Substitutions in a minibinder against Thermus thermophilus octanoyltransferase

This site on the octanoyltransferase of Thermus thermophilus presents several kinds of chemistry at once. A strand edge offers backbone hydrogen bonds, glycine-rich loops offer little side chain to grip, and a small hydrophobic patch lies among arginines, lysines and glutamates. A binder has to cover the nonpolar surface without stranding the polar groups around it.

Target sequence: MEFLVEDLGLVPYGEAWAYQKRVHREVVAGNRPPTLLLLEHPRVITLGRKATGENLLFPESWYRENGFELYWVERGGDVTYHGPGQLVGYPIFPVGREVRRFLRQIEEAIVRVAAGYGISAYPTPGYAGVWVGEDKLCAIGVAVKEGVSFHGFALNVNTDLNDFTVIVPCGLKGKGVTSLEKLLGRKVPMEEAKARVVAAFAEVFGLRPVEGSVHEA

Starting minibinder, 66 residues: MVTLEDVEKLDVEIIEQLGDNSFVIRPIDPADEEKILEELVELADDKIELFVQNLEENVYFIAFSP

Co-folded model of the target and the binder:
């Protein structure tokens, strides 16, 4: 069995969401194999239902004036950040009802990516995502509709970690964020990180990756 | 659409309701975590999006969207 890999580059959050919905419909219909979208977003703060005004340190206008898009999401629980250098992955996979297994598979894949860099990372009981010590390396949240997932993970590769300081995520006060760059003391080629994510997904999901393109199919 | 009443039928504690279709929940029995998540997908009945985010040990944010 195969999964399609599409590297989208740098894509605004709203455009990526619209594309995810199109890919999701195609996977549900059986017209597309399981698909992993890999991308980065321009700087954006997403605010979910659990987020309050206390999660923003500044007025909303400040964020827009300082190069952040603000995006209110119905589905998100907490406030979070995406920006250049953060590898976002949206696995659009048939998962049926097995959401917990799917979350664990994503976690395992990211743990394997970190291990390939010599980094001991883990899912922390009681905290969402993948962690190194008390610092979050990767955020994870998924949705399922018609037995097919979307959304996924955000892995800090070369992320500007200072951008996290403009928000206060609920329930994570006193915890930090980290990145592969910070842990290794050097920038990590994004193409290398993408390749390691693809390899880890192939291994964990037991699927063979295929580079996505209408012309390649 | 999935309502508070529908979620109340599951073996969960509803810690907070954040909107008509958004909840913070905890399975009453931690050992039922996987079963509860599968039941939430069944509640969505393939026509409604279920979003899931693990907030802390045995505590989930869930949201149902058309």
């Amino acid at each position: 069995m195969e999964f399609l890999v599409e590297d989208l580059g740098l894509v605004p959050y709203g455009e990526a969401w619209a594309y995810q919905k199109r890919v999701h419909r195609e996977v549900v219909a059986g017209n597309r194999p399981p698909t992993l979208l890999l991308l980065e977003h321009p700087r954006v703060i997403t605010l979910g239902r659990k987020a309050t005004g206390e999660n923003l340190l500044f007025p909303e206008s400040w964020y827009r004036e300082n190069g952040f898009e603000l995006y209110w999401v119905e589905r998100g629980g907490d406030v979070t950040y995406h920006g250049p250098g953060q590898l976002v992955g949206y696995p659009i996979f048939p998962v049926g009802r097995e959401v917990r297994r799917f979350l664990r598979q994503i976690e395992e894949a990211i743990v394997r990516v970190a291990a390939g860099y010599g980094i001991s990372a883990y899912p922390t009981p009681g905290y969402a995502g993948v962690w190194v010590g008390e610092d979050k390396l990767c955020a994870i949240g998924v949705a399922v509709k018609e037995g097919v997932s979307f959304h996924g993970f955000a892995l800090n590769v070369n992320t500007d970690l200072n951008d996290f300081t403009v928000i206060v995520p609920c329930g994570l006060k006193g915890k930090g964020v980290t990145s592969l760059e910070k842990l290794l003391g050097r920038k990590v080629p994004m193409e290398e990180a993408k390749a390691r994510v693809v390899a880890a997904f192939a291994e964990v999901f037991g699927l063979r990756p295929v580079e996505g393109s209408v012309h390649e199919a | 659409m999935v309502t508070l009443e529908d979620v109340e039928k599951l073996d969960v504690e509803i810690i907070e309701q954040l909107g008509d279709n958004s909840f913070v929940i905890r399975p009453i029995d931690p050992a039922d975590e996987e079963k509860i998540l599968e039941e939430l997908v069944e509640l969505a009945d393939d026509k409604i999006e279920l979003f899931v985010q693990n907030l802390e040990e045995n505590v989930y944010f869930i949201a149902f969207s058309p």

All structures and binding outcomes here are computed, and none has been tested by experiment.

In the starting model, binder strand 3 pairs with the target, L50 and V52 forming backbone hydrogen bonds to target V144 and V142. Binder helix 2 lies against target R97 and R100, and strand 4 faces the target's R75 to G77 loop. Each candidate is built on the best design so far, called the template, and every substitution is in the binder.

The first candidate is L18W/E34D/L37W. L18, on strand 1, rests against target K50, while E34 and L37, on helix 2, touch target R100. Relative to the template, this candidate is expected to bind about the same, and it is not kept. W18 adds contact with target G77, D34 forms a salt bridge to R100, and W37 reaches target V99 and L103. However, binder V52 loses target V99 and binder E42 loses its salt bridge to target R97, so gains and losses may cancel.

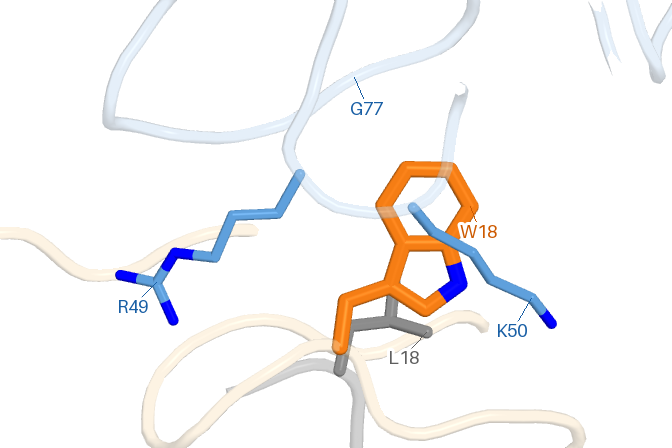
L18W beside target R49, K50 and G77, with the old side chain gray, the new one orange and target residues blue. In every panel, a dashed line is a polar contact in that particular model; the text follows the consensus of the predictions, so the two can differ.

Next is S22E/E56S. S22, on strand 2, grazes target R49, and E56, on strand 3, skims target G126 and Y127. The variant is predicted to bind about as strongly as the template, which stays. E22 hydrogen-bonds to the backbone of target G76 and S56 settles against G126, but binder E57 loses its backbone bond to G126. The polar contacts seem to be rearranged with little net benefit.

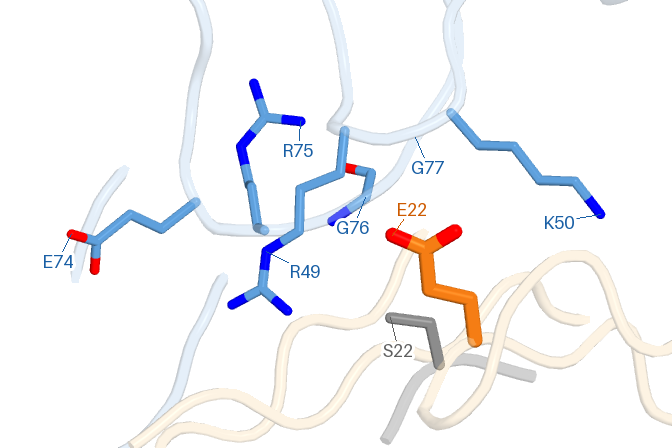
S22E with target R49, K50 and the loop from E74 to G77.

F51L/N54Y alters strand 3. F51 spans target R75, G76, G141 to A143 and H151, and N54 touches target A128. The pair lowers predicted affinity and is dropped. L51 retains only R75 and A143, while Y54 still touches just A128. A leucine probably cannot cover the surface that the aromatic ring does, although the tyrosine may share responsibility.

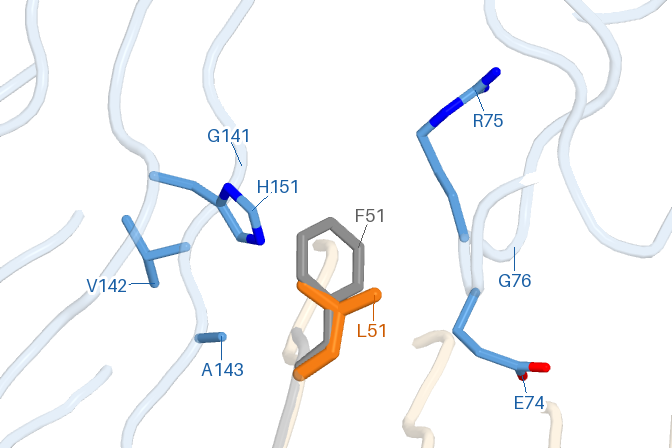
F51L among target R75, G76, G141 to A143 and H151.

In I48G/L55V, loop residue I48 starts with marginal contact to target V144 and K145, and L55, on strand 3, leans on target K50. This candidate is predicted to bind better than the template and replaces it. G48 remains at the fringe, and V55 leaves K50 and only brushes target G126 to A128. The contacts do not explain the gain. Glycine may ease the turn into strand 3, and β-branched valine suits a strand, but neither effect is isolated.

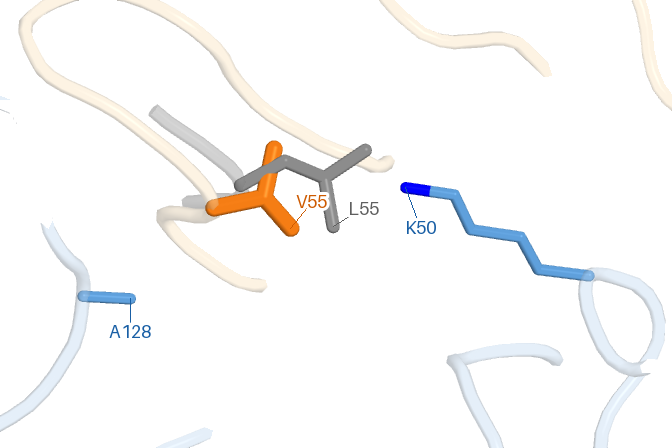
L55V with target K50 and A128.

S22E/G48L starts from a template in which S22 touches target R49 and G48 lies loosely beside target V144 to E146. Its modeled binding is about as strong as the template's, and neither substitution is retained. E22 again bonds to the backbone of target G76, while L48 hardly engages the target. A large side chain at 48 appears tolerable here, unless the glutamate masks its cost.

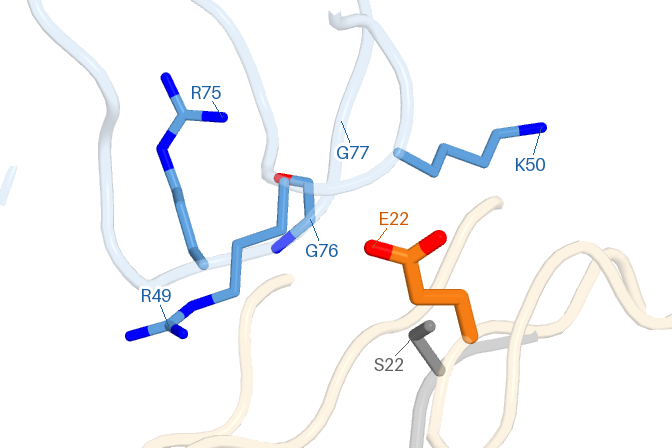
S22E near target R49, K50 and R75 to G77.

N54R/E56G returns to strand 3, where N54 now makes only faint contact with target R104 and A128, and E56 lies against target G126. The pair boosts predicted affinity and enters the template. R54 forms a salt bridge with target E107 and a backbone hydrogen bond with A128, and runs alongside R104 despite their like charges. G56 makes little contact, and binder V52 gains target L103. Arginine's reach to E107 is a plausible cause, though glycine's backbone freedom could also help.

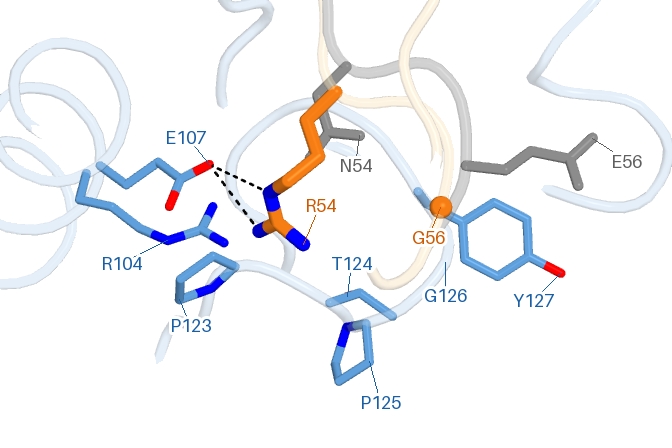
N54R and E56G with target R104, E107 and P123 to Y127.

D45G/F61H changes a loop aspartate that is salt-bridged to target R97 and a strand 4 phenylalanine that touches target K50, G76 and G77. Relative to the template, it is expected to bind slightly better, and both substitutions carry forward. G45 has no lasting contact, and H61 keeps G76 and G77. Elsewhere, binder K47 gains a salt bridge to target E146, and binder V55 a backbone bond to target G126. A more flexible loop may let the K47 pairing make up for the lost salt bridge.

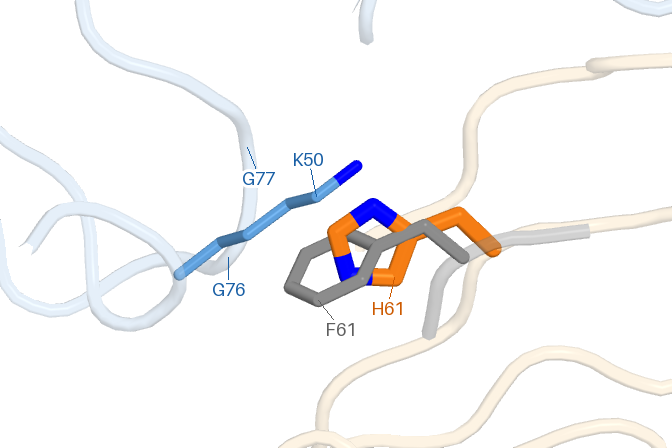
F61H beside target K50, G76 and G77.

A63L is a single substitution on strand 4, where alanine scarcely reaches target G76. The variant is predicted to bind more strongly and becomes the template. L63 lies against target R75 and G76, binder F51 regains target A143 and picks up H151, and binder V41 recovers target V99. Here the gain belongs to one substitution. Leucine likely fills space over the target loop and helps seat neighboring strand 3.

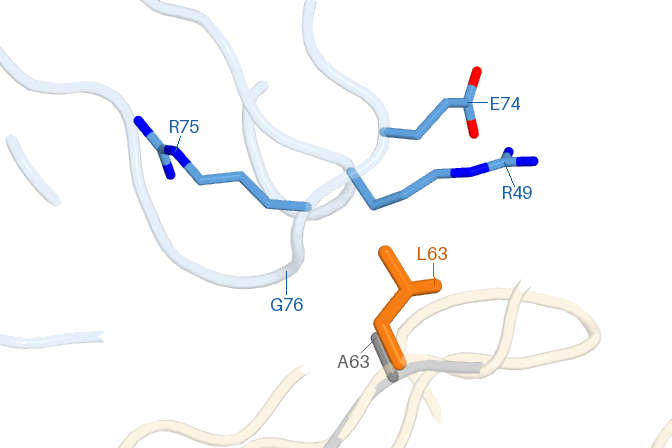
A63L with target R49 and E74 to G76.

L37M/G48L replaces the helix 2 leucine resting on target R100 and the loop glycine at the edge of target V144 to E146. The pair severely compromises predicted affinity and is discarded. M37 still touches R100 and L48 stays peripheral, but binder V41, K47 and F51 lose, respectively, contact with target V99, the salt bridge to E146 and contact with H151. The binder may sit differently as a whole. Since G48L was tolerated earlier, either methionine is costly or the loop, now carrying G45, has become more dependent on G48.

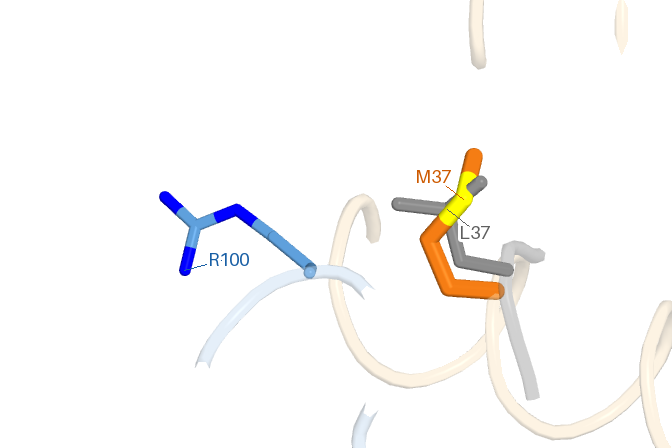
L37M beside target R100.

E34K reverses the charge of a helix 2 glutamate that sits close to target E98. It is predicted to bind about the same as the template, which is unchanged. K34 only grazes target R100, and binder F51 loses target G76. Removing the apparent repulsion achieves little, perhaps because solvent already screens it.

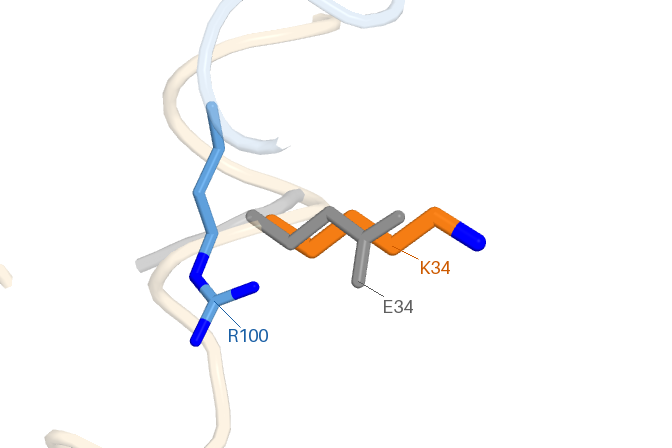
E34K near target R100.

In L37F/H61F, the outgoing L37 touches target R100, and H61 covers target G76 and G77, now with a hydrogen bond to the G77 backbone. Computed binding is far weaker than the template's, so the candidate is set aside. F37 adds target V99, but binder V52 loses target L103. F61 keeps only G77, and its ring cannot make the hydrogen bond. That loss may matter, as may a shift around 37, though bulk alone is a poor explanation because tryptophan was tolerated there in the first candidate.

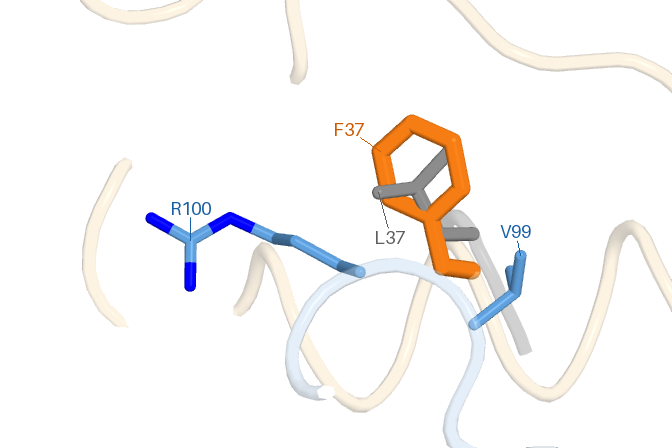
L37F with target V99 and R100.

E38R/L50I/L63K spans helix 2 and strands 3 and 4. E38 touches target R97 close to E98, L50 pairs with the backbone of target V144, and L63 covers target R75 and G76. The combination probably reduces predicted affinity, though this is uncertain, and the template stands. R38 forms a salt bridge with E98, and I50 keeps the backbone bond. K63 bonds to the backbone of target E74 but brings positive charge near target R49. That repulsion, or the loss of contacts with target F150 and H151, could outweigh the new bonds.

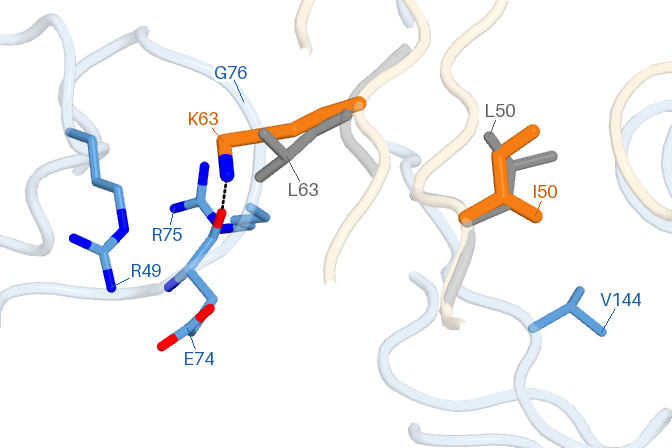
L63K and L50I with target R49, E74 to G76 and V144.

G48L/L50I/L63A changes the glycine bordering target V144 to E146, the leucine paired with V144 and the leucine over target R75 and G76. Relative to the template, it is predicted to bind worse, and it is not adopted. L48 adds little, I50 preserves the pairing, and A63 nearly loses touch with the loop. Undoing A63L is a likely cost. As in the previous candidate, the salt bridge to target E146 and contacts with target F150 and H151 disappear, so the shared L50I may also contribute.

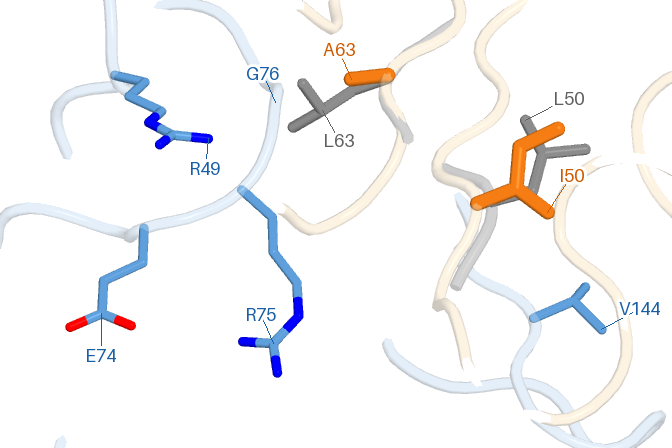
L50I and L63A with target R49, E74 to G76 and V144.

For V52M/S65R, V52 on strand 3 begins against target V99 and L103 with its backbone bonded to V142, and S65 on strand 4 just reaches target E74. The variant is predicted to bind much less strongly than the template and is rejected. M52 keeps the same partners, and R65 forms a salt bridge to E74 while approaching target R49. These contacts do not account for so large a drop. Methionine may fit the hydrophobic patch less well than compact valine, or R49 may repel the arginine.

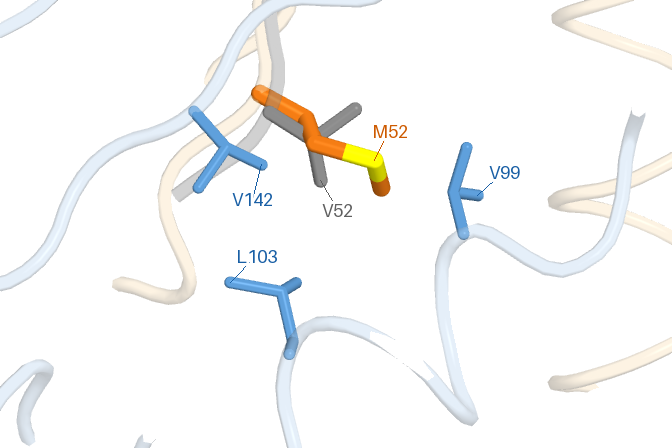
V52M among target V99, L103 and V142.

In S22E/E38R/F51W, S22 has no stable target contact in the template, E38 lies on target R97 near E98, and F51 spans target R75, G76, G141 to A143 and H151. The combination raises predicted affinity and becomes the template. E22 hydrogen-bonds to the backbone of target G77, and R38 forms a salt bridge with E98 despite the nearby R97. W51 holds R75, G76, V142 and A143 but gives up G141 and H151. The new polar bonds and the broader ring may each help. None can take sole credit, and S22E and E38R both appeared earlier in candidates that brought no gain.

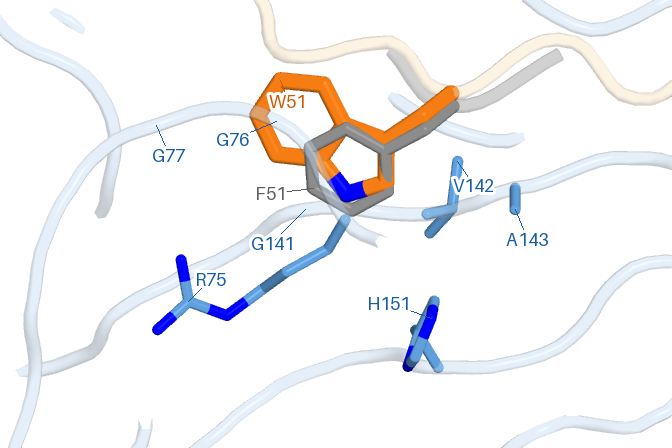
F51W with target R75 to G77, G141 to A143 and H151.

This candidate is the best overall and is predicted to bind far better than the start, with a confidently modeled interface. It carries S22E/E38R/D45G/I48G/F51W/N54R/L55V/E56G/F61H/A63L.

Final sequence: MVTLEDVEKLDVEIIEQLGDNEFVIRPIDPADEEKILRELVELAGDKGELWVQRVGENVYHILFSP

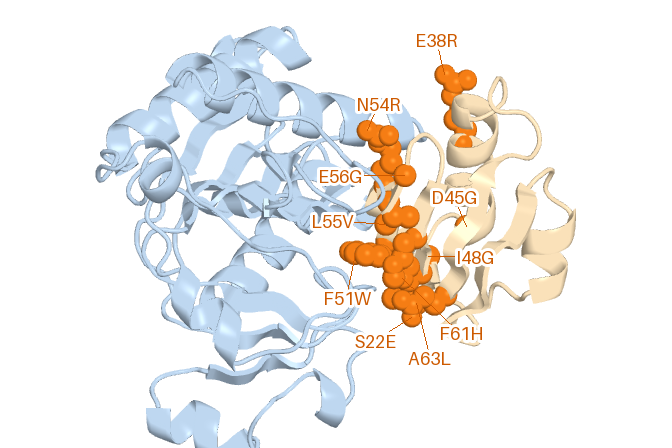
The whole final complex, with the target pale blue, the binder pale orange and side chains that differ from the start as orange spheres.

The predictions favor a binder whose strand 3 pairs with target V142 and V144 through positions 52 and 50. Along that strand they favor leucine at 50, a broad aromatic ring at 51, compact valine at 52 against target V99 and L103, and arginine at 54 reaching target E107. Leucine at 63, over target R75 and G76, has the most direct support. Hydrogen-bonding side chains at 22 and 61 appear suited to the target's glycine loop, although H61 makes no steady contact in the final model. Glycines at 45, 48 and 56 and valine at 55 accompany predicted gains, always in combinations.

On helix 2, the favored design keeps leucine at 37 and matches charges locally, with glutamates at 33 and 42 facing target R100 and R97, and arginine at 38 facing target E98. The predictions disfavor combinations that shrink 51 or 63, put positive charge at 63 or 65 near target R49, place methionine at 37 or 52, introduce isoleucine at 50, or put phenylalanine at both 37 and 61. An added salt bridge or a larger side chain does not reliably improve modeled binding when established contacts are lost along the way.